The target is UPF0145 protein UB32_13545, from Bacillales.

Target sequence: MIVSTTSTLQGKEVETYLGIVSGEAIMGANVVRDFLASVTDVIGGRSSAYESKLAEGREIAIREMEDKARRMGANAIIGVDLDFETLREGMMMCIATGTAIKIKE

Starting nanobody, numbered sequentially along its chain: EVQLVESGGGLVQAGGSLRLSCAASGSRLSKFLLRWYRQAPGKQRELVASILFGVFTKYVDSVKGRFTISRDNAENTLYLQMNSLKPEDTAVYYCWDDGLFPSSEGYWGQGTQVTVSS

Predicted complex (target, then binder):
């Protein structure tokens, strides 16, 4: 599955535009608190705990979106955007959206 | 793919102000985590400021109260407002975007030079 933030895929021909797809993941209450409590510098390139939680939330949301697109018969998703929603105090939801398409193989 | 471009750097006298901008070419900036870093000659690159979800901010102690990180969603631009500049703020300033995929080290800009003269 090709997943891209661009509105087109250079060198690819679109057979079908299949529609909008989305995926969601709850990132948990601690991501903002971990950010605020983190050390102010990252020495040696080490990833912090809040960065891992952000990455995991995005990965889950994208995987959910991909699964939905695949069930529609897509082989690519274009115009992918990642956003967030505050559900309640300290609880964030990551939202992935895109346009499911079928490109010629 | 994504290219980050910084602007607004230059030469300024101590006590002065500059506003740096960072924009993404061909895409939008991440809505999750964005940062400014700086690298002075002969020193390691250091984190200056971070913004999470466009509203939660952190700063290195040496710039607290003087610098403000912000994000403008309408213009898809990250800013660093630098006030009360000091000669020790002289560095190349880089914006950083955490990227789409978790395995990515994120995306770096080319840098913009800030020089603060006494």
């Amino acid at each position: 599955m090709i997943v891209s933030t661009t509105s087109t895929l250079q060198g690819k021909e679109v057979e079908t535009y299949l529609g909008i797809v989305s995926g969601e993941a709850i990132m948990g209450a601690n991501v903002v608190r971990d950010f605020l409590a983190s050390v102010t510098d990252v020495i040696g390139g080490r990833s912090s705990a809040y960065e891992s939680k952000l990455a995991e939330g995005r990965e889950i949301a994208i995987r959910e979106m991909e699964d939905k697109a695949r069930r529609m018969g897509a082989n690519a998703i274009i115009g992918v955007d990642l956003d967030f929603e505050t559900l309640r105090e300290g609880m964030m939801m990551c939202i992935a959206t895109g346009t499911a398409i079928k490109i010629k193989e | 793919e994504v290219q980050l471009v910084e602007s607004g750097g230059g030469l300024v006298q101590a006590g002065g102000s500059l506003r740096l901008s960072c924009a993404a070419s061909g895409s939008r900036l991440s809505k999750f985590l964005l940062r400014w870093y700086r690298q002075a000659p002969g020193k390691q690159r250091e984190l200056v400021a971070s913004i999470l979800f466009g509203v939660f901010t952190k700063y290195v102690d040496s710039v607290k109260g003087r610098f403000t990180i912000s994000r403008d969603n309408a213009e898809n631009t990250l800013y660093l407002q630098m006030n009360s500049l000091k000669p020790e703020d002289t560095a190349v300033y880089y914006c950083w975007d955490d990227g789409l995929f978790p395995s990515s080290e994120g995306y770096w800009g080319q840098g913009t030079q800030v020089t603060v003269s006494s």

All structures and outcomes described here are computed, and none has been measured.

## Mutant 1

Given Phe53→Trp/Leu100→Phe, the binder is predicted to bind much worse than the starting design, our running best. The binder's Phe53, in CDR2, lies against target Met27, Val32, Leu54, Phe84 and Met92, while its Leu100, in CDR3, meets target Thr5, Ile62 and Leu82. Both replacements are larger and may crowd these sites, but the mutant has no reliable placement to show it.

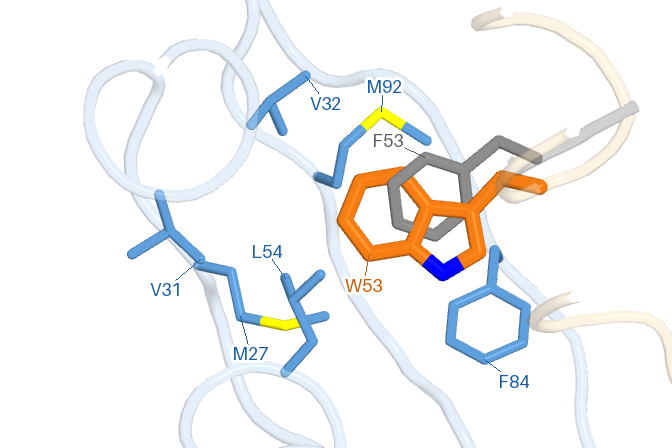
Phe53→Trp with target Met27, Val32, Leu54, Phe84 and Met92; in the close-ups the old side chain is gray, the new one orange and the target blue. Each close-up shows one of several predicted models, with close polar atoms joined by dashes; the text counts only contacts that most of the models share.

## Mutant 2

The prediction for Phe53→Leu/Thr57→Asn is unfavorable. Of the ring's target partners, Leu53 keeps only Phe84 and Met92, so it probably underfills that hydrophobic patch. Binder position 57 only grazes the target either way, and a new hydrogen bond from binder Lys58 to the backbone of target Phe35 apparently does not compensate.

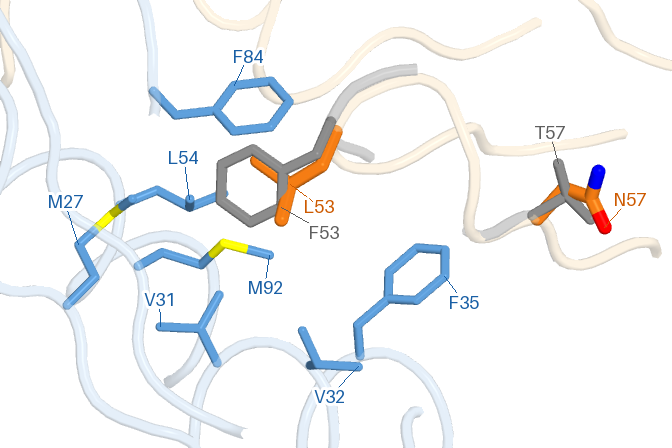
Phe53→Leu/Thr57→Asn with target Met27, Val32, Phe35, Leu54, Phe84 and Met92.

## Mutant 3

With Arg28→Ser/Ser50→Lys, the binder is predicted to be much weaker than the running best, and its position is uncertain. Its Arg28, in CDR1, only brushes target Asp81, whereas its Ser50, in CDR2, rests against target Phe35. A long, charged lysine may be hard to fit there.

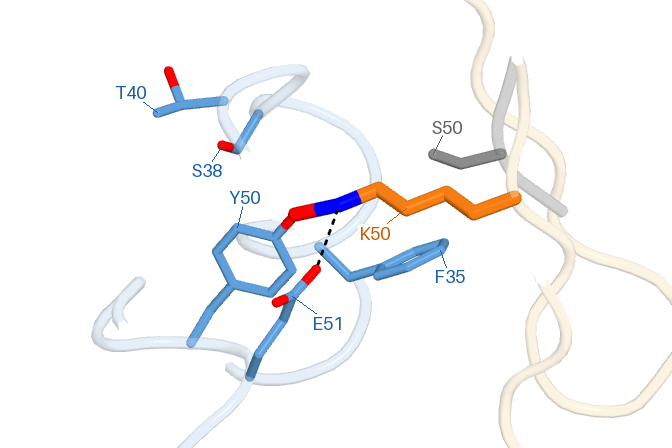
Ser50→Lys with target Phe35, Ser38, Thr40, Tyr50 and Glu51.

## Mutant 4

Lys31→Arg/Lys58→Leu/Gly99→Gln brings a steep decline in predicted binding, with no dependable complex. Binder Lys31 forms salt bridges with target Asp81 and Asp83. Binder Lys58 lies along target Phe35 and Leu36 and hydrogen-bonds to the Ser38 backbone, which a leucine side chain cannot do. The backbone of binder Gly99 bonds to target Arg58, so any of the three changes could matter.

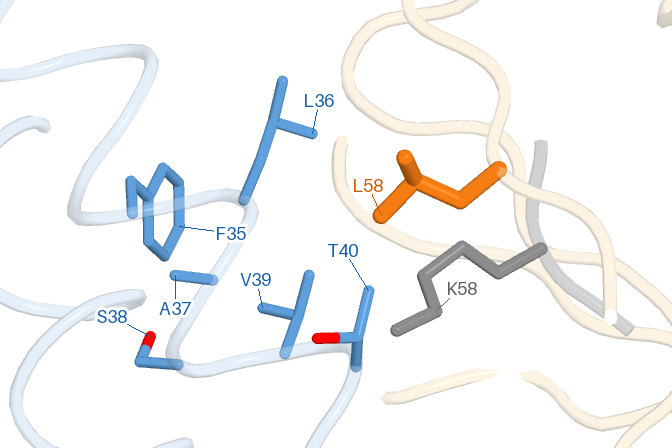
Lys58→Leu with target Phe35, Leu36, Ser38 and Thr40.

## Mutant 5

If the binder carries Lys31→Arg/Gly99→Asp, it is expected to bind far worse. Lys58 is intact this time, yet the binder still finds no convincing position. Arginine preserves the charge facing the target's aspartates, and aspartate might seem to suit target Arg58, so the trouble may be shape, or the loss of glycine's backbone freedom in CDR3.

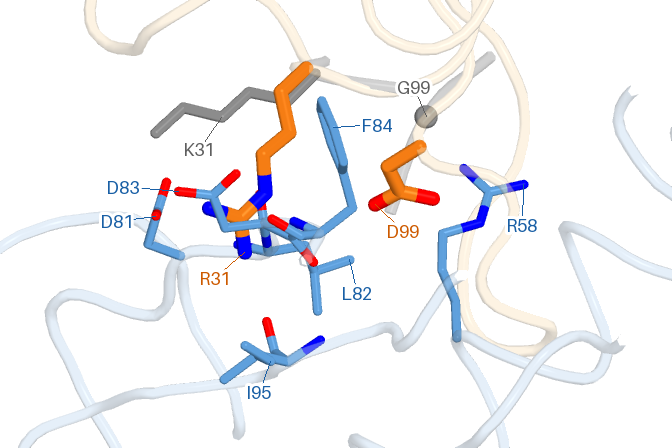
Lys31→Arg/Gly99→Asp, laid onto the earlier design's pose, with target Arg58, Asp81, Asp83 and Phe84.

## Mutant 6

Arg28→Phe/Phe32→Tyr/Leu33→Ile is judged strongly detrimental to predicted binding. In CDR1, the binder's Phe32 nestles among target Met27, Arg58, Leu82, Asp83, Phe84 and Cys94. Tyr32 gains Leu54 and a hydrogen bond to the Asp83 backbone but loses Met27 and Phe84. Binder Ile33 trades target Tyr50 for Glu51, and Phe28 makes no lasting contact. CDR2 also loses hydrophobic contacts with target Val32 and Leu36, suggesting a poorer overall fit.

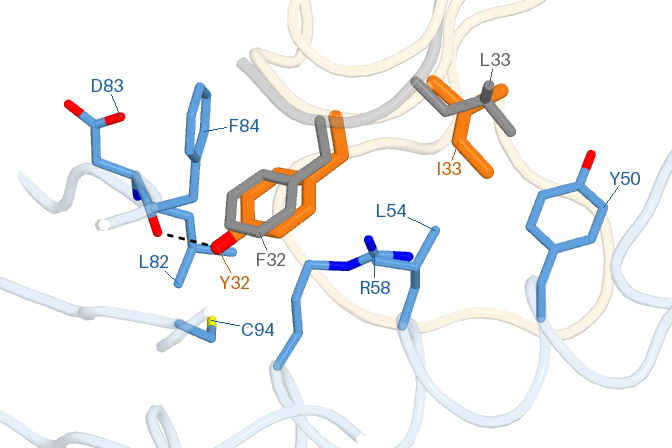
Phe32→Tyr/Leu33→Ile with target Tyr50, Leu54, Arg58, Asp83 and Phe84.

## Mutant 7

The Phe32→Asp/Ser50→Asp binder comes out far weaker than the running best in the prediction, and cannot be placed reliably. One carboxylate replaces the ring in a largely hydrophobic site beside target Asp83, and the other replaces the serine against target Phe35. Stripping water from either charge would probably be costly.

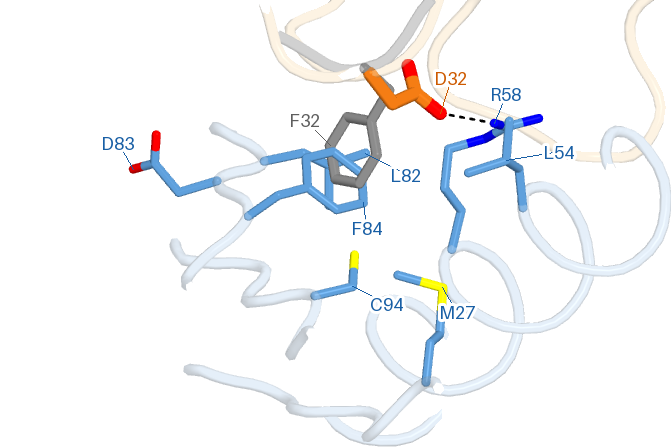
Phe32→Asp with target Met27, Arg58, Leu82, Asp83, Phe84 and Cys94.

## Mutant 8

With Phe32→Gln/Lys58→Gly, expected binding falls sharply and no clear complex emerges. Glutamine is neutral but lacks the ring's broad nonpolar face, and glycine removes the side chain that lay along target Phe35 and Leu36. CDR1 and CDR2 plausibly both lose their hold.

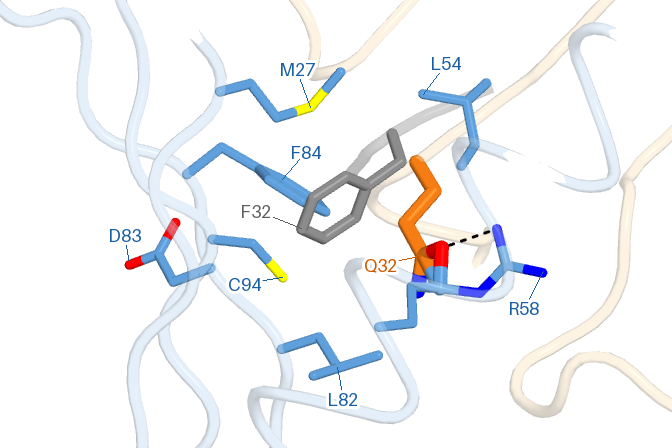
Phe32→Gln with target Met27, Arg58, Leu82, Phe84 and Cys94.

## Mutant 9

Given Lys31→Pro/Ser50→Asn, the binder is predicted to bind better. Pro31 gives up the lysine's salt bridges but stays against target Asp83 and Phe84. Binder Arg28 now takes over, pairing with target Asp81 and Asp83 and hydrogen-bonding to the Leu82 backbone. Proline may shape CDR1 to allow this, although Asn50, still against target Phe35, could also contribute. Binder Phe32 loses target Phe84, and binder Leu100 loses target Leu82. This mutant becomes the running best.

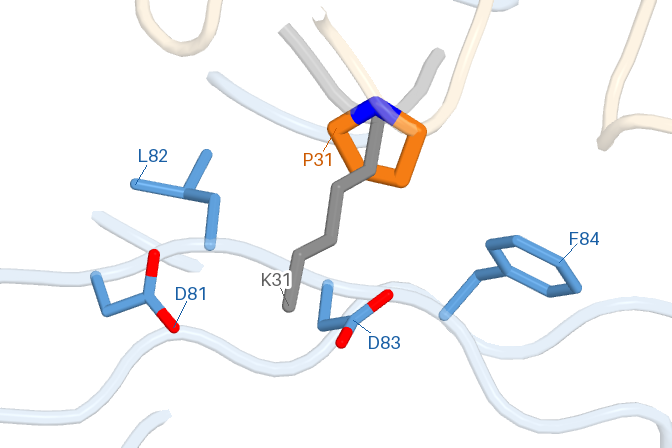
Lys31→Pro with target Asp81, Leu82, Asp83 and Phe84.

## Mutant 10

The computed verdict on Arg28→Lys/Asp98→Leu/Phe101→Leu is favorable. Binder Lys28 keeps the arginine's salt bridges and hydrogen bond. In CDR3, Leu98 lies against target Arg58 where the aspartate formed a salt bridge. Leu101 retains target Thr5, lets go of Val3, Ile62, Val80 and Leu82, and bonds to Arg58 through its backbone.

Elsewhere, binder Leu52 reaches target Val32, binder Phe53 reaches target Val31, and binder Pro102 exchanges target Ala55 for Ile62. The gain may come from this resettling across the interface. All three changes are carried into the new running best.

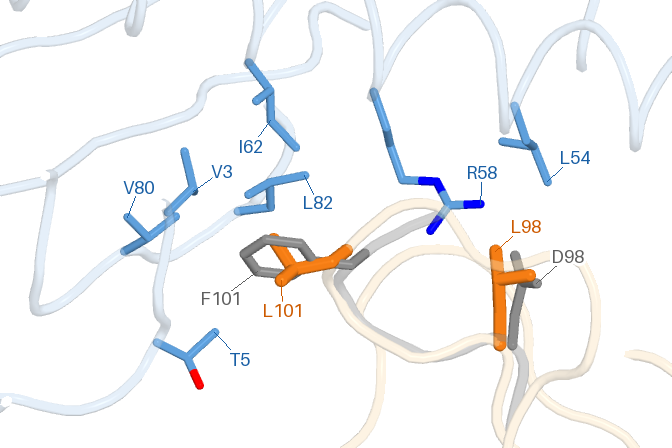
Phe101→Leu/Asp98→Leu with target Val3, Thr5, Arg58, Ile62 and Leu82.

## Mutant 11

With Asn50→Phe/Phe56→Asn/Thr57→Phe, the binder is predicted to fall far short of the running best. Its Phe56 covers target Val32, Phe35 and Met92, whereas Asn56 meets only Leu36. The new Phe50 touches target Phe35 and Leu36, and Phe57 finds no stable partner. Despite some added contacts, binder Leu33 and Arg35 both lose target Tyr50, and binder Phe32 loses target Met27. Moving the rings within CDR2 seems to unsettle CDR1 too.

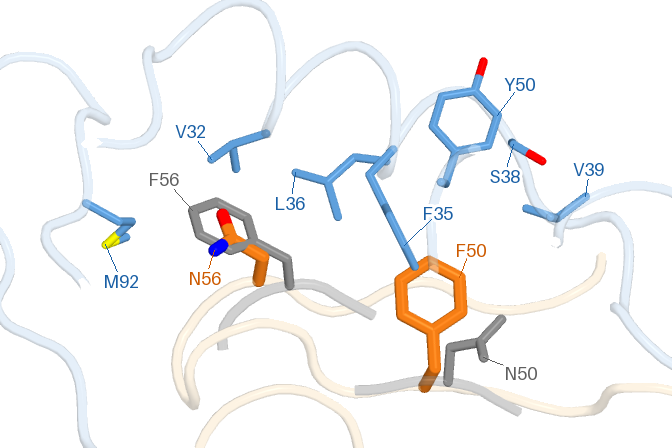
Phe56→Asn/Asn50→Phe with target Val32, Phe35, Leu36, Tyr50 and Met92.

## Mutant 12

Pro31→Leu/Pro102→His causes a large drop in predicted binding and leaves the binder's position unresolved. Its Pro31 sits against target Asp83 and Phe84, and its Pro102 against target Arg58, Glu59 and Ile62. Larger, less constrained residues may loosen both loops.

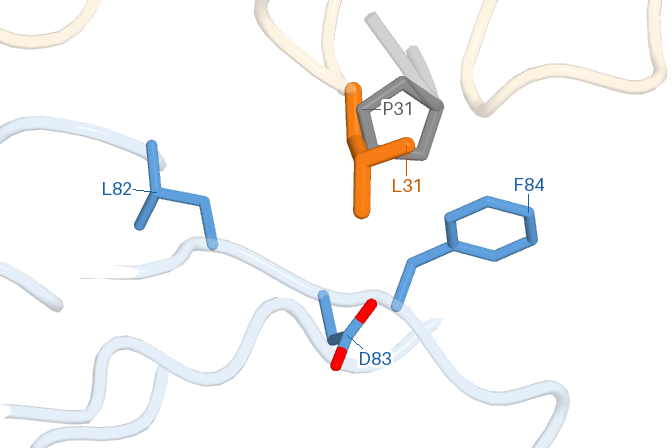
Pro31→Leu with target Leu82, Asp83 and Phe84.

## Mutant 13

If Lys28→Arg/Pro31→Lys restores the starting CDR1, the binder is expected to bind much worse. Lys31 forms a salt bridge with target Asp83, but Arg28 makes no steady contact, leaving target Asp81 and the Leu82 backbone without their partner. Binder Phe32 loses target Arg58, and CDR2 loses some hydrophobic contacts. Since Arg28 engages well alongside Pro31 in mutant 9, the proline probably helps position residue 28.

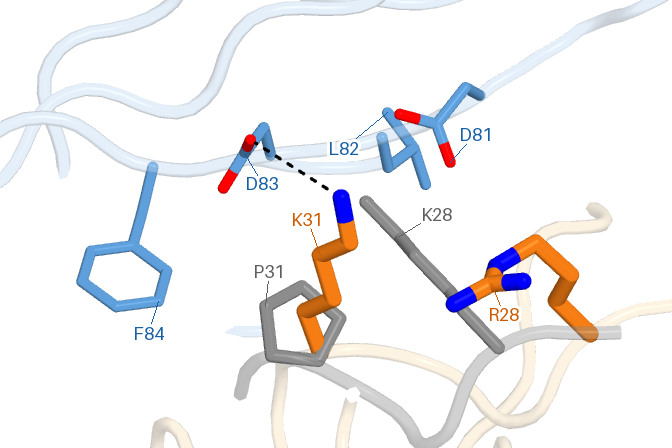
Pro31→Lys/Lys28→Arg with target Asp81, Leu82, Asp83 and Phe84.

## Mutant 14

Phe32→Tyr/Leu52→Pro/Leu98→Pro is predicted to be very damaging, with no trustworthy complex. Binder Leu52 rests against target Val32, Phe35 and Leu54, and binder Leu98 against target Arg58. Prolines here would shorten those side chains and could distort both loops, while Tyr32 adds a hydroxyl to a mostly nonpolar site.

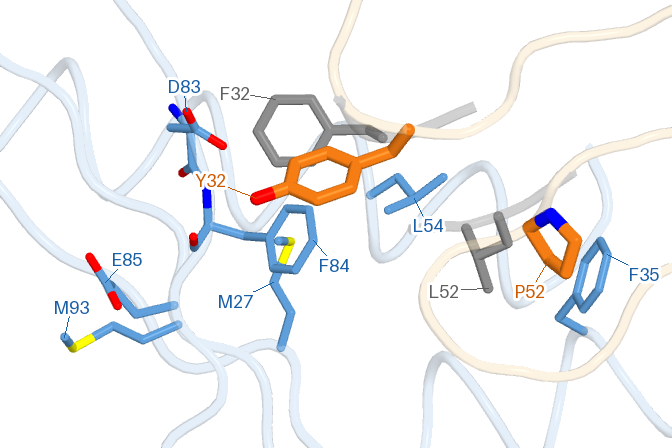
Phe32→Tyr/Leu52→Pro, laid onto the earlier design's pose, with target Met27, Phe35, Leu54, Asp83 and Phe84.

## Mutant 15

The Phe32→Arg/Phe56→Ile/Leu98→Asp binder is expected to be far weaker than the running best, and has no settled placement. Its Arg32 would bring positive charge near target Arg58, and Ile56 may cover less of target Phe35 and Met92. Asp98 is tolerated in earlier designs, so I suspect the lost rings more.

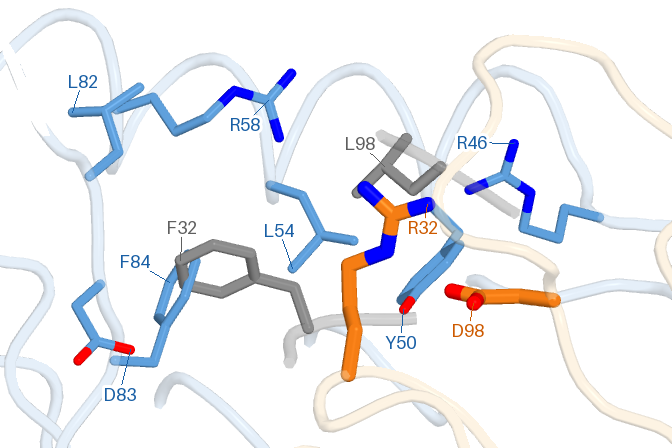
Phe32→Arg/Leu98→Asp with target Leu54, Arg58, Leu82, Asp83 and Phe84.

## Mutant 16

After Phe32→Tyr/Asn50→Phe, predicted binding declines steeply, and the complex is too uncertain to read. The hydroxyl may fit poorly near target Met27 and Leu82, or the new ring may crowd target Phe35. Both changes appear in earlier mutants predicted to be much weaker, but neither alone.

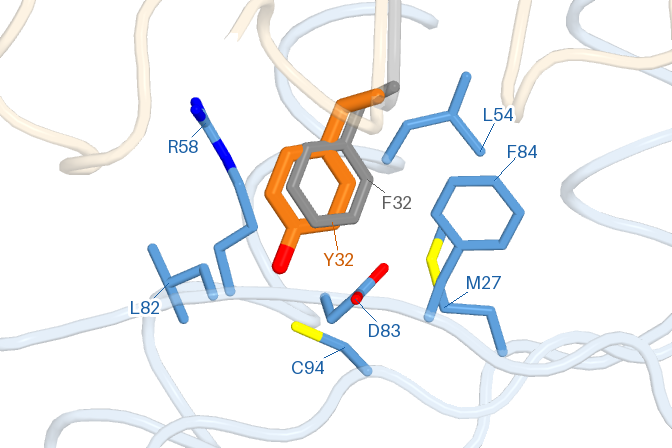
Phe32→Tyr with target Met27, Leu54, Arg58, Leu82 and Cys94.

## Mutant 17

Given Phe32→Tyr/Leu52→Val/Phe53→Met, the binder is predicted to bind far worse, and it again lacks a reliable position. Besides the added hydroxyl, Val52 has less reach toward target Val32, Phe35 and Leu54, and Met53 replaces a flat ring with a flexible chain. Staying hydrophobic appears insufficient if the shapes change.

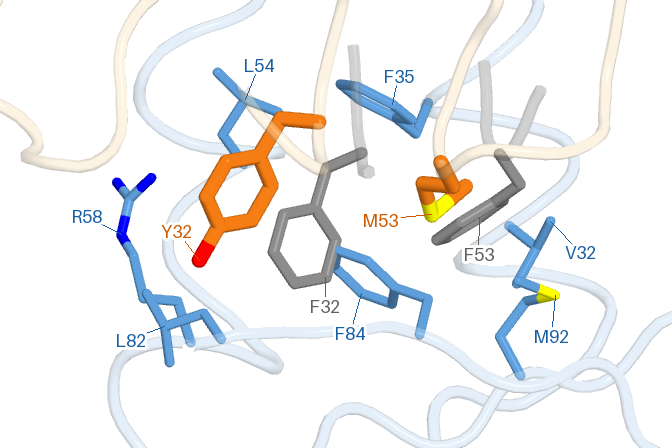
Phe32→Tyr/Phe53→Met with target Val32, Leu54, Arg58, Phe84 and Met92.

## Mutant 18

The prediction for Phe53→Arg/Leu100→Trp is strongly unfavorable, with no credible complex. Binder Arg53 would put a charge among target Met27, Val31, Val32, Leu54, Phe84 and Met92. Binder Leu100 now bonds to target Arg58 through its backbone, an arrangement that a bulky tryptophan might disturb.

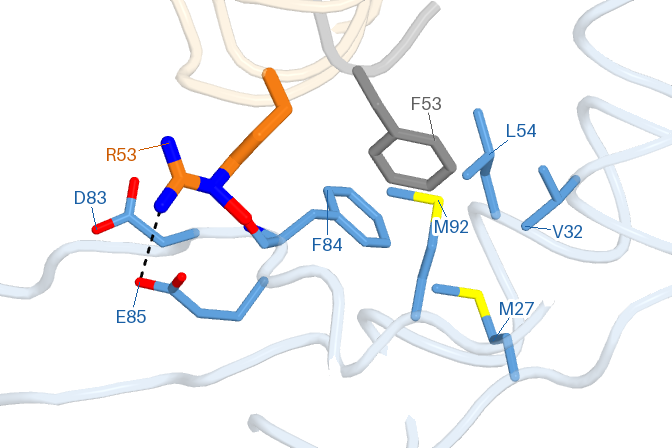
Phe53→Arg with target Met27, Val32, Leu54, Phe84 and Met92.

## What the predictions favor

The best design overall is mutant 10, carrying Arg28→Lys/Lys31→Pro/Ser50→Asn/Asp98→Leu/Phe101→Leu. It is predicted to bind far better than the start, through a confidently modelled interface.

Final sequence: EVQLVESGGGLVQAGGSLRLSCAASGSKLSPFLLRWYRQAPGKQRELVANILFGVFTKYVDSVKGRFTISRDNAENTLYLQMNSLKPEDTAVYYCWDLGLLPSSEGYWGQGTQVTVSS

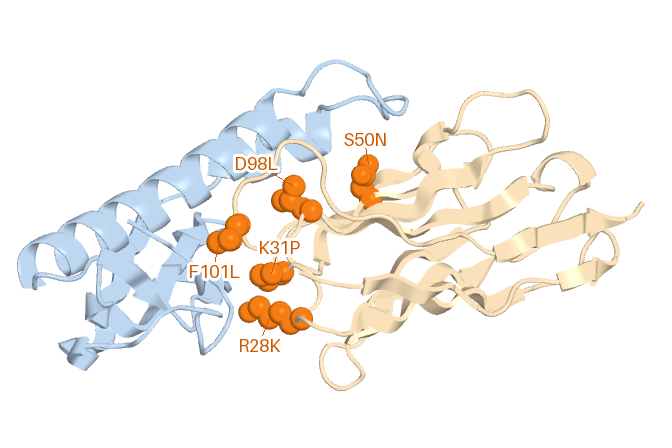
The whole final complex, target pale blue and binder pale orange, with side chains that differ from the start as orange spheres.

Every mutant combines changes, so preferences at single positions are inferences. The predictions favor a hydrophobic center built from the binder's Phe32, against target Met27, Leu54, Leu82 and Cys94, and its Leu52, Phe53 and Phe56, over target Val32, Phe35, Phe84 and Met92. Every mutant replacing one of these fares worse, even with similar side chains.

Around that center, they favor a positive residue at binder position 28 for target Asp81 and Asp83, supported by Pro31, and a small, neutral residue at binder position 50 against target Phe35. Binder Leu33 and Arg35 hold target Tyr50, with Arg35 also pairing with Glu51, and binder Lys58 bonds to the target backbone at Leu36 and Ser38. In CDR3, target Arg58 needs no salt bridge: it is served by nonpolar Leu98 and Pro102 and by backbone hydrogen bonds from residues 100 and 101.

The predictions argue against charged or polar groups in the hydrophobic center, bulk or charge at binder position 50, larger residues at 99 and 100, and removing the prolines at 31 and 102.